Designing a nanobody against ThiS

An isoleucine stood out in the site, just past the last strand of the target and shortly before its glycine-rich tail. The target was ThiS, a bacterial sulfur carrier protein, and the binder was a nanobody. All structures and binding effects described here came from computation, with no experimental measurements.

Target sequence: MMELTVNGKKQQFENVSNIIDLLNALEIQRDQVAVMVNGDVIRRADHPTTQLHDGDAVEIITIVGGGA

Starting nanobody: QVKLEESGGGLVQAGGSLRLSCAASGRTSRITAMGWFRQTPGKERELVAAIIIVIDELHYADSVKGRFTISRDNAKSTVYLQMNSLKPEDTAVYYCAAQLLGQMGHYWGPGTQVTVSS

Backbone model:
């Protein structure tokens, strides 16, 4: 169980350890977003190896995939 | 909070060009992405082009690739859509959209009509 703040909203996740796990849990396509963790932009190539920790602040920029 | 205003729409013959502008005002320093969507009556709003500002990445719908170009004026918080080789099927209301840091939703402009006659 991990708590993250995602785009300003606190949420709980059971099976999330890296950015890809988070995107899958949110049903977000990887190639349509940018991700920042604790204020740092994370390159898309680094998403699979970037570990998330309890209390992390994550920003997901989704304008391409999040319309409607 | 931000306010978006589109301009540059109008009537143009097929094969012609138009340039749309979207000026953002308000708390624009928190804008992380901007883009253009379009909608025809009875259909869902669809993505046309977007820029993810924080990574400087451009995205286009397949139907407009090679004809439309999105660009941004860094100094003025303004994005542009250059539309070339226009077709009647490009006729729609074009909406500017923006996403802000800390928010999942988008801000929308009121829209500008583009009409392409054959």

Residues were numbered sequentially along each chain, without an antibody numbering scheme. The isoleucine was the target's Ile63, which initially met the binder's Ala33, Ala50, Gln99 and His106. Each step mutated the best design so far and was compared with it. Mutations always refer to the binder.

The first step, Leu58Ile, changed a CDR2 residue with no stable contact to the target. The predicted outcome was essentially no change in affinity. Isoleucine made no lasting contact either, which probably explained why the swap mattered so little. Leu58 stayed.

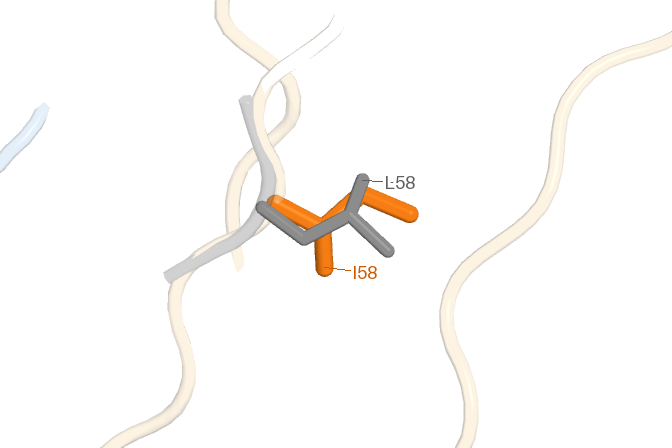
Leu58Ile, with no target residue near enough to draw; close-ups show the old side chain in gray, the new one in orange and target residues in blue. Dashes in these pictures mark polar contacts in a single prediction; the text goes by what most predictions agree on, which may be fewer bonds.

Ala33Pro replaced a CDR1 alanine that rested against the target's Ile63. Predicted binding was far worse than that of the starting design. The complex could no longer be modelled reliably, so there were no contacts to interpret. Proline restricts the backbone and may have distorted the loop. Ala33 stayed.

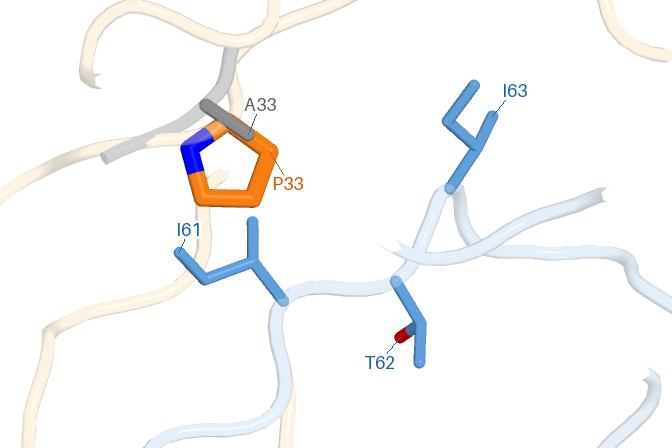
Ala33Pro with the target's Ile61, Thr62 and Ile63.

Thr32Leu changed the neighboring residue, which touched the target's Ile61. The variant looked like a better binder in the predictions. Leucine kept that contact and also reached the target's Met36, suggesting that a longer, nonpolar side chain covered this hydrophobic patch more fully. Elsewhere, the binder's Ile55 shifted from Ala34 to Val41 of the target, and its Glu57 lost a salt bridge to Arg44. This became the best design so far.

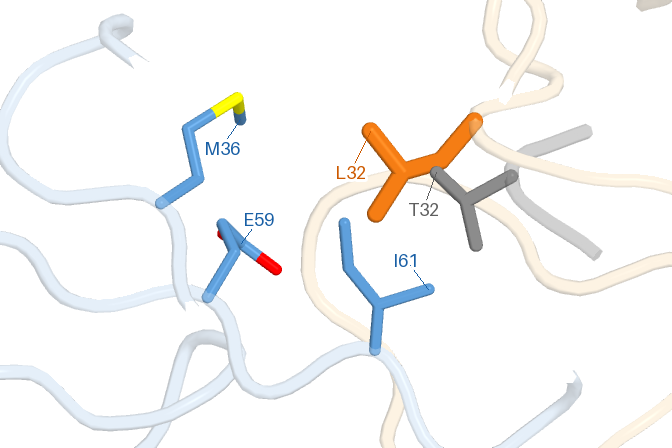
Thr32Leu with the target's Met36, Glu59 and Ile61.

Gln99Val altered a CDR3 glutamine that hydrogen-bonded to the target's backbone at Ile60, Thr62 and Ile63 and lay against Ile61 and Ile63. Once it was introduced, the modelled interaction weakened sharply. Valine retained only the Ile63 contact. Its short hydrocarbon side chain could not replace the amide's hydrogen bonds, the likely cause of the loss. The mutation was discarded.

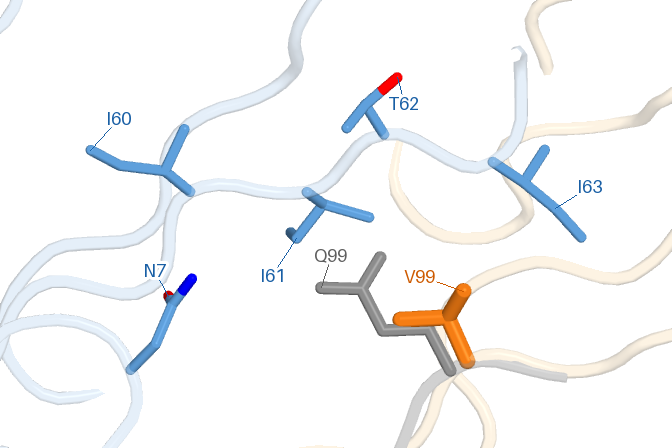
Gln99Val with the target's Asn7 and Ile60 through Ile63.

Gln99Met put a side chain of similar length in place of the same hydrogen-bonding glutamine. It appeared detrimental to predicted binding, though less so than valine. Methionine touched the target's Ile61 but made none of the hydrogen bonds. Together, the two variants suggested that length helped but could not substitute for the amide. Gln99 stayed.

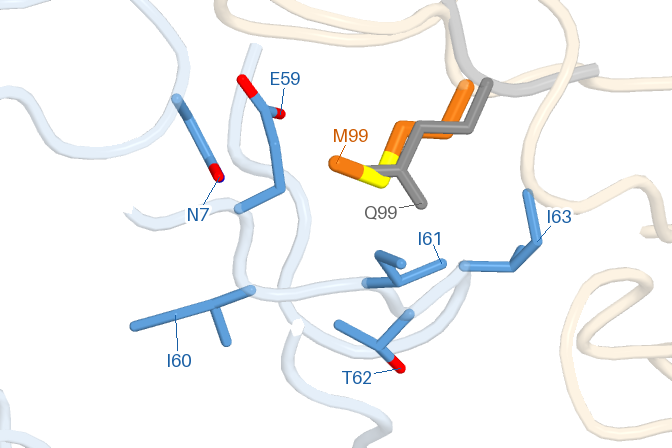
Gln99Met with the target's Asn7 and Glu59 through Ile63.

His106Asn changed a CDR3 histidine that hydrogen-bonded to the target's Thr62 and leaned on Ile63. The predictions suggested that it might make the binder less potent. Asparagine only grazed Ile63 and Gly67, and the binder's Ala97 and Gln99 also lost side-chain contact with Ile63. Looser packing around that isoleucine may have been responsible. The mutation was not kept.

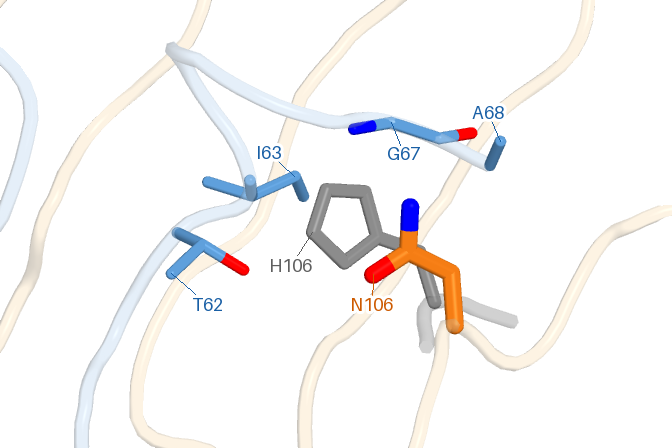
His106Asn with the target's Thr62, Ile63, Gly67 and Ala68.

Gln103His concerned a CDR3 residue whose backbone hydrogen-bonded to the target's Asn7. The computed outcome was about the same affinity. Histidine kept the bond, as might be expected for a contact that did not use the side chain. Gln103 stayed.

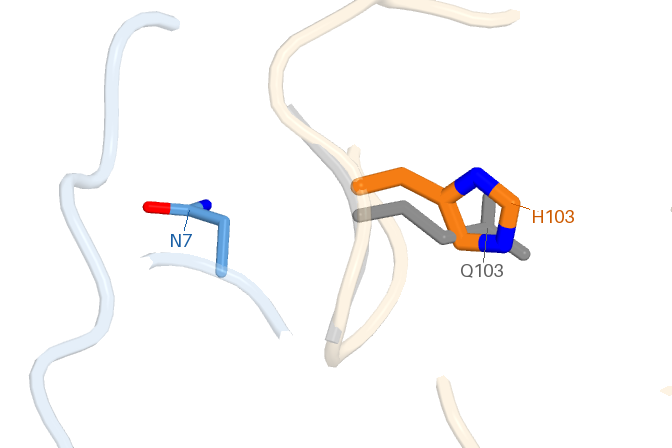
Gln103His with the target's Asn7.

The next step combined Gly102Gln and Gln103Thr, at positions whose backbones bonded to the target's Glu59 and Asn7, respectively. Predicted binding was worse than that of the best design so far. Both residues still bonded to those partners, and Gln102 also touched Gly8, but the binder's Leu32 lost the target's Met36 and its Met104 lost Ile60. The loop may have shifted, although neither mutation could be blamed individually. Both were dropped.

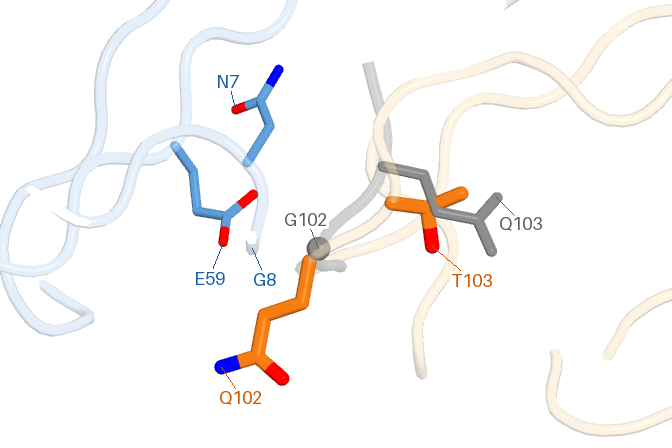
Gly102Gln and Gln103Thr with the target's Asn7, Gly8 and Glu59.

Leu101Ser replaced a CDR3 leucine lying against the target's Glu59. The modelled variant looked like neither a better nor a worse binder. Serine hardly reached Glu59, so the leucine's contact with this charged residue had probably contributed little. Leu101 stayed.

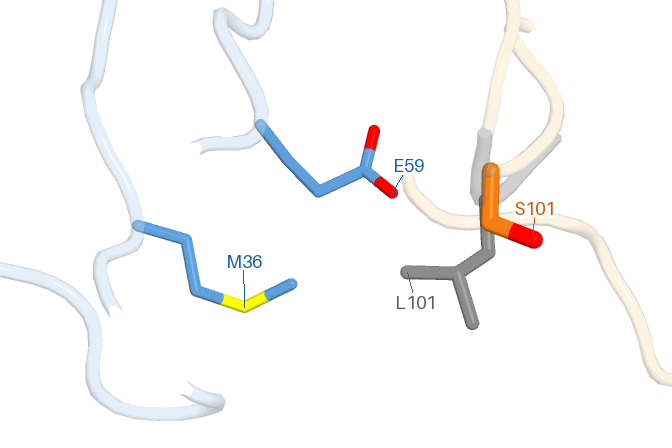
Leu101Ser with the target's Met36 and Glu59.

Ile52Gly removed a CDR2 side chain that touched the target's Ile61 and Val64. With this mutation, the computed interaction weakened. Glycine merely brushed Val64, and the binder's Leu47 lost contact with it too. The binder's Ile55 picked up Ile61 and Val64, but apparently could not make up for the missing hydrophobic side chain. Ile52 stayed.

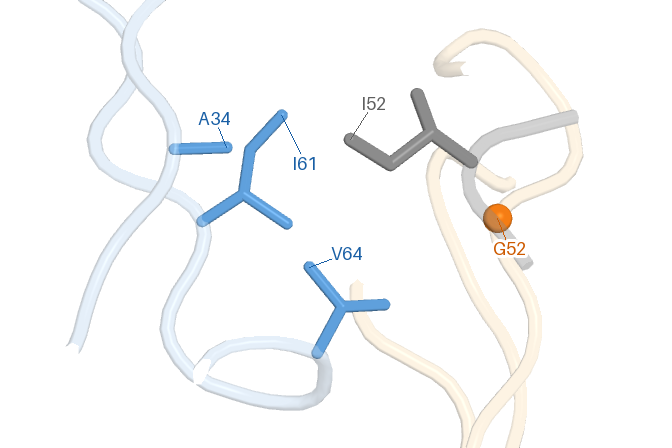
Ile52Gly with the target's Ala34, Ile61 and Val64.

Val54Gln changed a CDR2 valine that by then made only glancing contact with the target's Val41. It appeared beneficial to predicted binding. Glutamine settled against Val41 and hydrogen-bonded to the backbone of Gly39 and Val41. Its length and amide probably let it reach polar groups that valine could not use. The binder's Leu32 also gained contact with the target's Glu59. The design carrying Leu32 and Gln54 became the best so far.

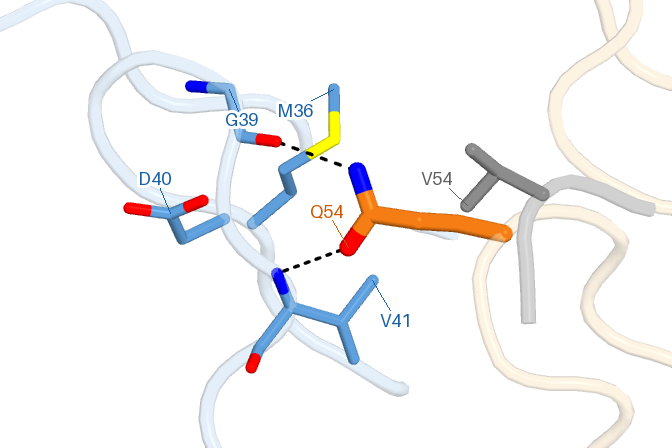
Val54Gln with the target's Met36, Gly39, Asp40 and Val41.

Gln103Glu added a negative charge at the position whose backbone bonded to the target's Asn7. The predictions suggested a roughly equally potent binder. That bond survived, again implying that the side chain mattered little. The binder's Met104 lost a backbone hydrogen bond to the target's Thr62 without evident cost. Gln103 stayed.

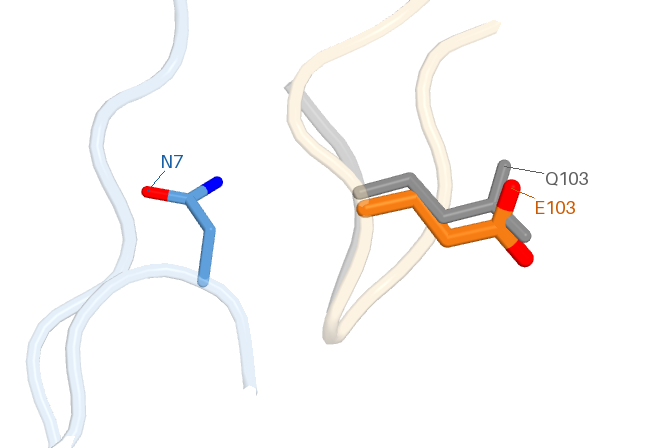
Gln103Glu with the target's Asn7.

Gly105Pro replaced a CDR3 glycine that had no persistent target contact. The predicted outcome was a loss of affinity. Proline made no such contact either, but the adjacent Met104 lost its contact with the target's Ile60 and its bond to Thr62. Since that bond had seemed dispensable in the previous step, a broader constraint on the loop's shape was a plausible explanation. Gly105 stayed.

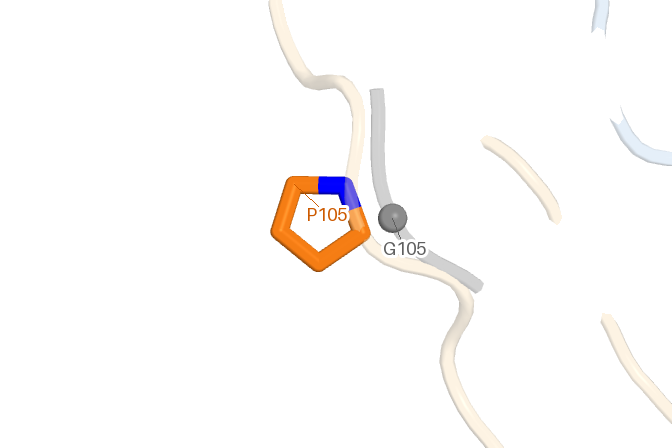
Gly105Pro, with no target residue near enough to draw.

Ile52Trp and His59Trp were made together, at CDR2 positions that both touched the target's Val64. Modelled binding was far worse than that of the best design so far. Trp52 reached Ala34, Val41 and Ile61 and bonded to the backbone of Ile63, while Trp59 met Gly65. Neither kept Val64, and the binder's Leu32 lost Met36 and Glu59. The bulky rings may have displaced the binder despite their new contacts, but their separate effects were unknown. Both were dropped.

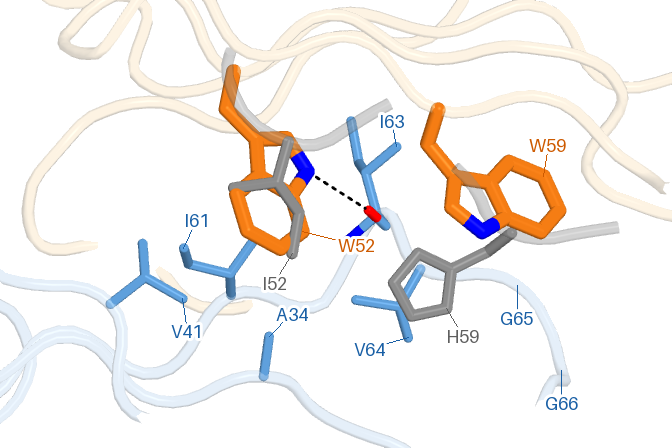
Ile52Trp and His59Trp with the target's Ala34, Val41, Ile61 and Ile63 through Gly66.

Met104Phe changed a CDR3 residue that touched the target's Asn7 and Ile60 and bonded to Thr62 through its backbone. The variant looked about as good a binder in the predictions. Phenylalanine kept these interactions and added side-chain contact with Val6 and Thr62. The contacts did not explain why this brought no gain. Met104 stayed.

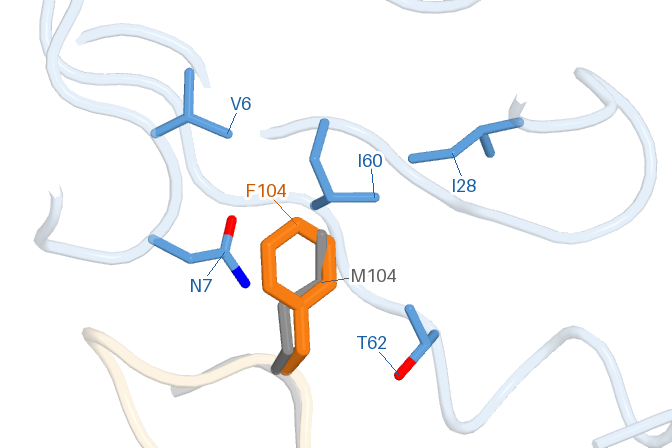
Met104Phe with the target's Val6, Asn7, Ile28, Ile60 and Thr62.

Ala97Val and His106Pro came as a pair in CDR3. The alanine touched the target's Ile63, while the histidine lay against Ile63 and Gly67 and hydrogen-bonded to both of their backbones and to Thr62. Once the pair was introduced, the predicted interaction strengthened. Val97 kept the Ile63 contact, Pro106 only skimmed that residue, and the binder's Ala33 and Gln99 regained side-chain contact with it. A snugger fit around Ile63 may have outweighed the lost hydrogen bonds, though neither mutation was tested alone. Both were carried forward.

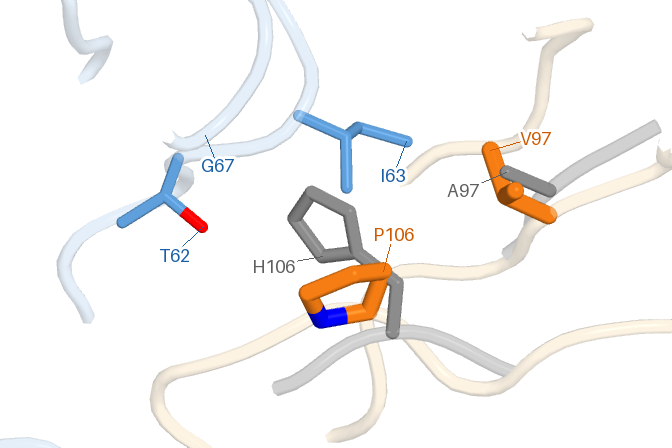
Ala97Val and His106Pro with the target's Thr62, Ile63 and Gly67.

Leu32His and Pro106Leu then replaced the leucine spanning the target's Met36, Glu59 and Ile61, and the proline at the edge of Ile63. The pair appeared highly detrimental to predicted binding. His32 kept Met36 and Ile61, and Leu106 pressed against Ile63. However, the binder's Ala50 and Ile52 lost the target's Val64, and its Gln54 lost the bond to Gly39. A polar ring on a hydrophobic patch, crowding at position 106, or both could have been responsible. Neither was kept.

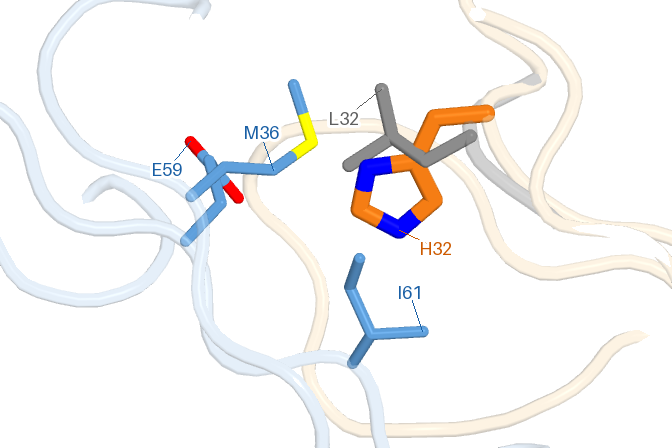
Leu32His with the target's Met36, Glu59 and Ile61.

Gly35Ser added a side chain to a CDR1 glycine in faint contact with the target's Ile63. The predictions suggested a far less potent binder. No reliable model of the complex emerged, so the contacts offered no explanation, though there may have been too little room even for serine. Gly35 stayed.

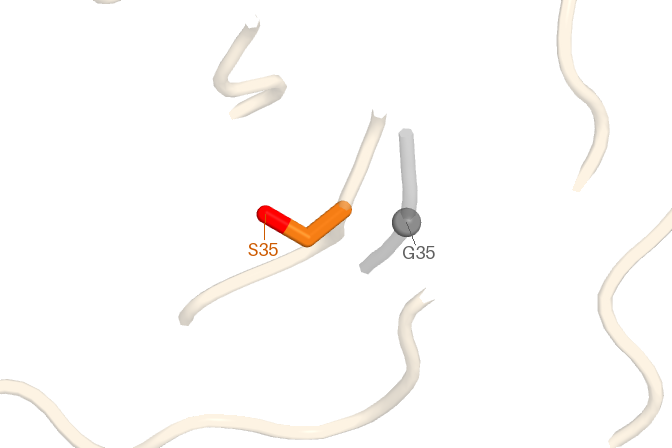
Gly35Ser, with no target residue near enough to draw.

The best design overall carried Thr32Leu, Val54Gln, Ala97Val and His106Pro. It was predicted to bind far better than the starting nanobody, and its interface was modelled with confidence.

Final nanobody: QVKLEESGGGLVQAGGSLRLSCAASGRTSRILAMGWFRQTPGKERELVAAIIIQIDELHYADSVKGRFTISRDNAKSTVYLQMNSLKPEDTAVYYCVAQLLGQMGPYWGPGTQVTVSS

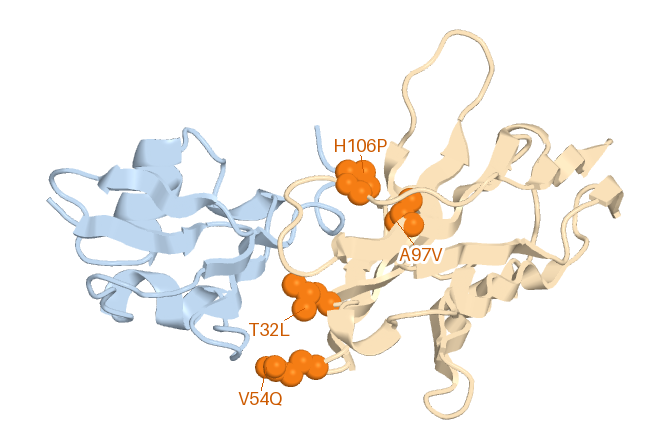
The final complex, with the target in pale blue, the binder in pale orange and the side chains that differ from the start as orange spheres.

The predictions favored a binder that covered the target's hydrophobic residues while hydrogen-bonding to the backbone beside them. On the binder, this meant leucine at position 32 over the target's Met36 and Ile61, and a medium-sized hydrophobic residue at 52 against Val64. Around the target's Ile63, they favored small Ala33 and Gly35, with Val97 and Pro106 supported only as a pair. Glutamine suited position 99, facing the target's backbone from Ile60 to Ile63, and position 54, facing Gly39 and Val41. Binder positions 58, 101, 103 and 104 tolerated the single mutations tried, without gain.

The predictions disfavored removing the amide at 99 or the side chain at 52, placing proline at 33 or 105, serine at 35 or asparagine at 106. They also went against the pairs Trp52 with Trp59, Gln102 with Thr103, and His32 with Leu106. Extra contacts alone did not ensure better predicted binding.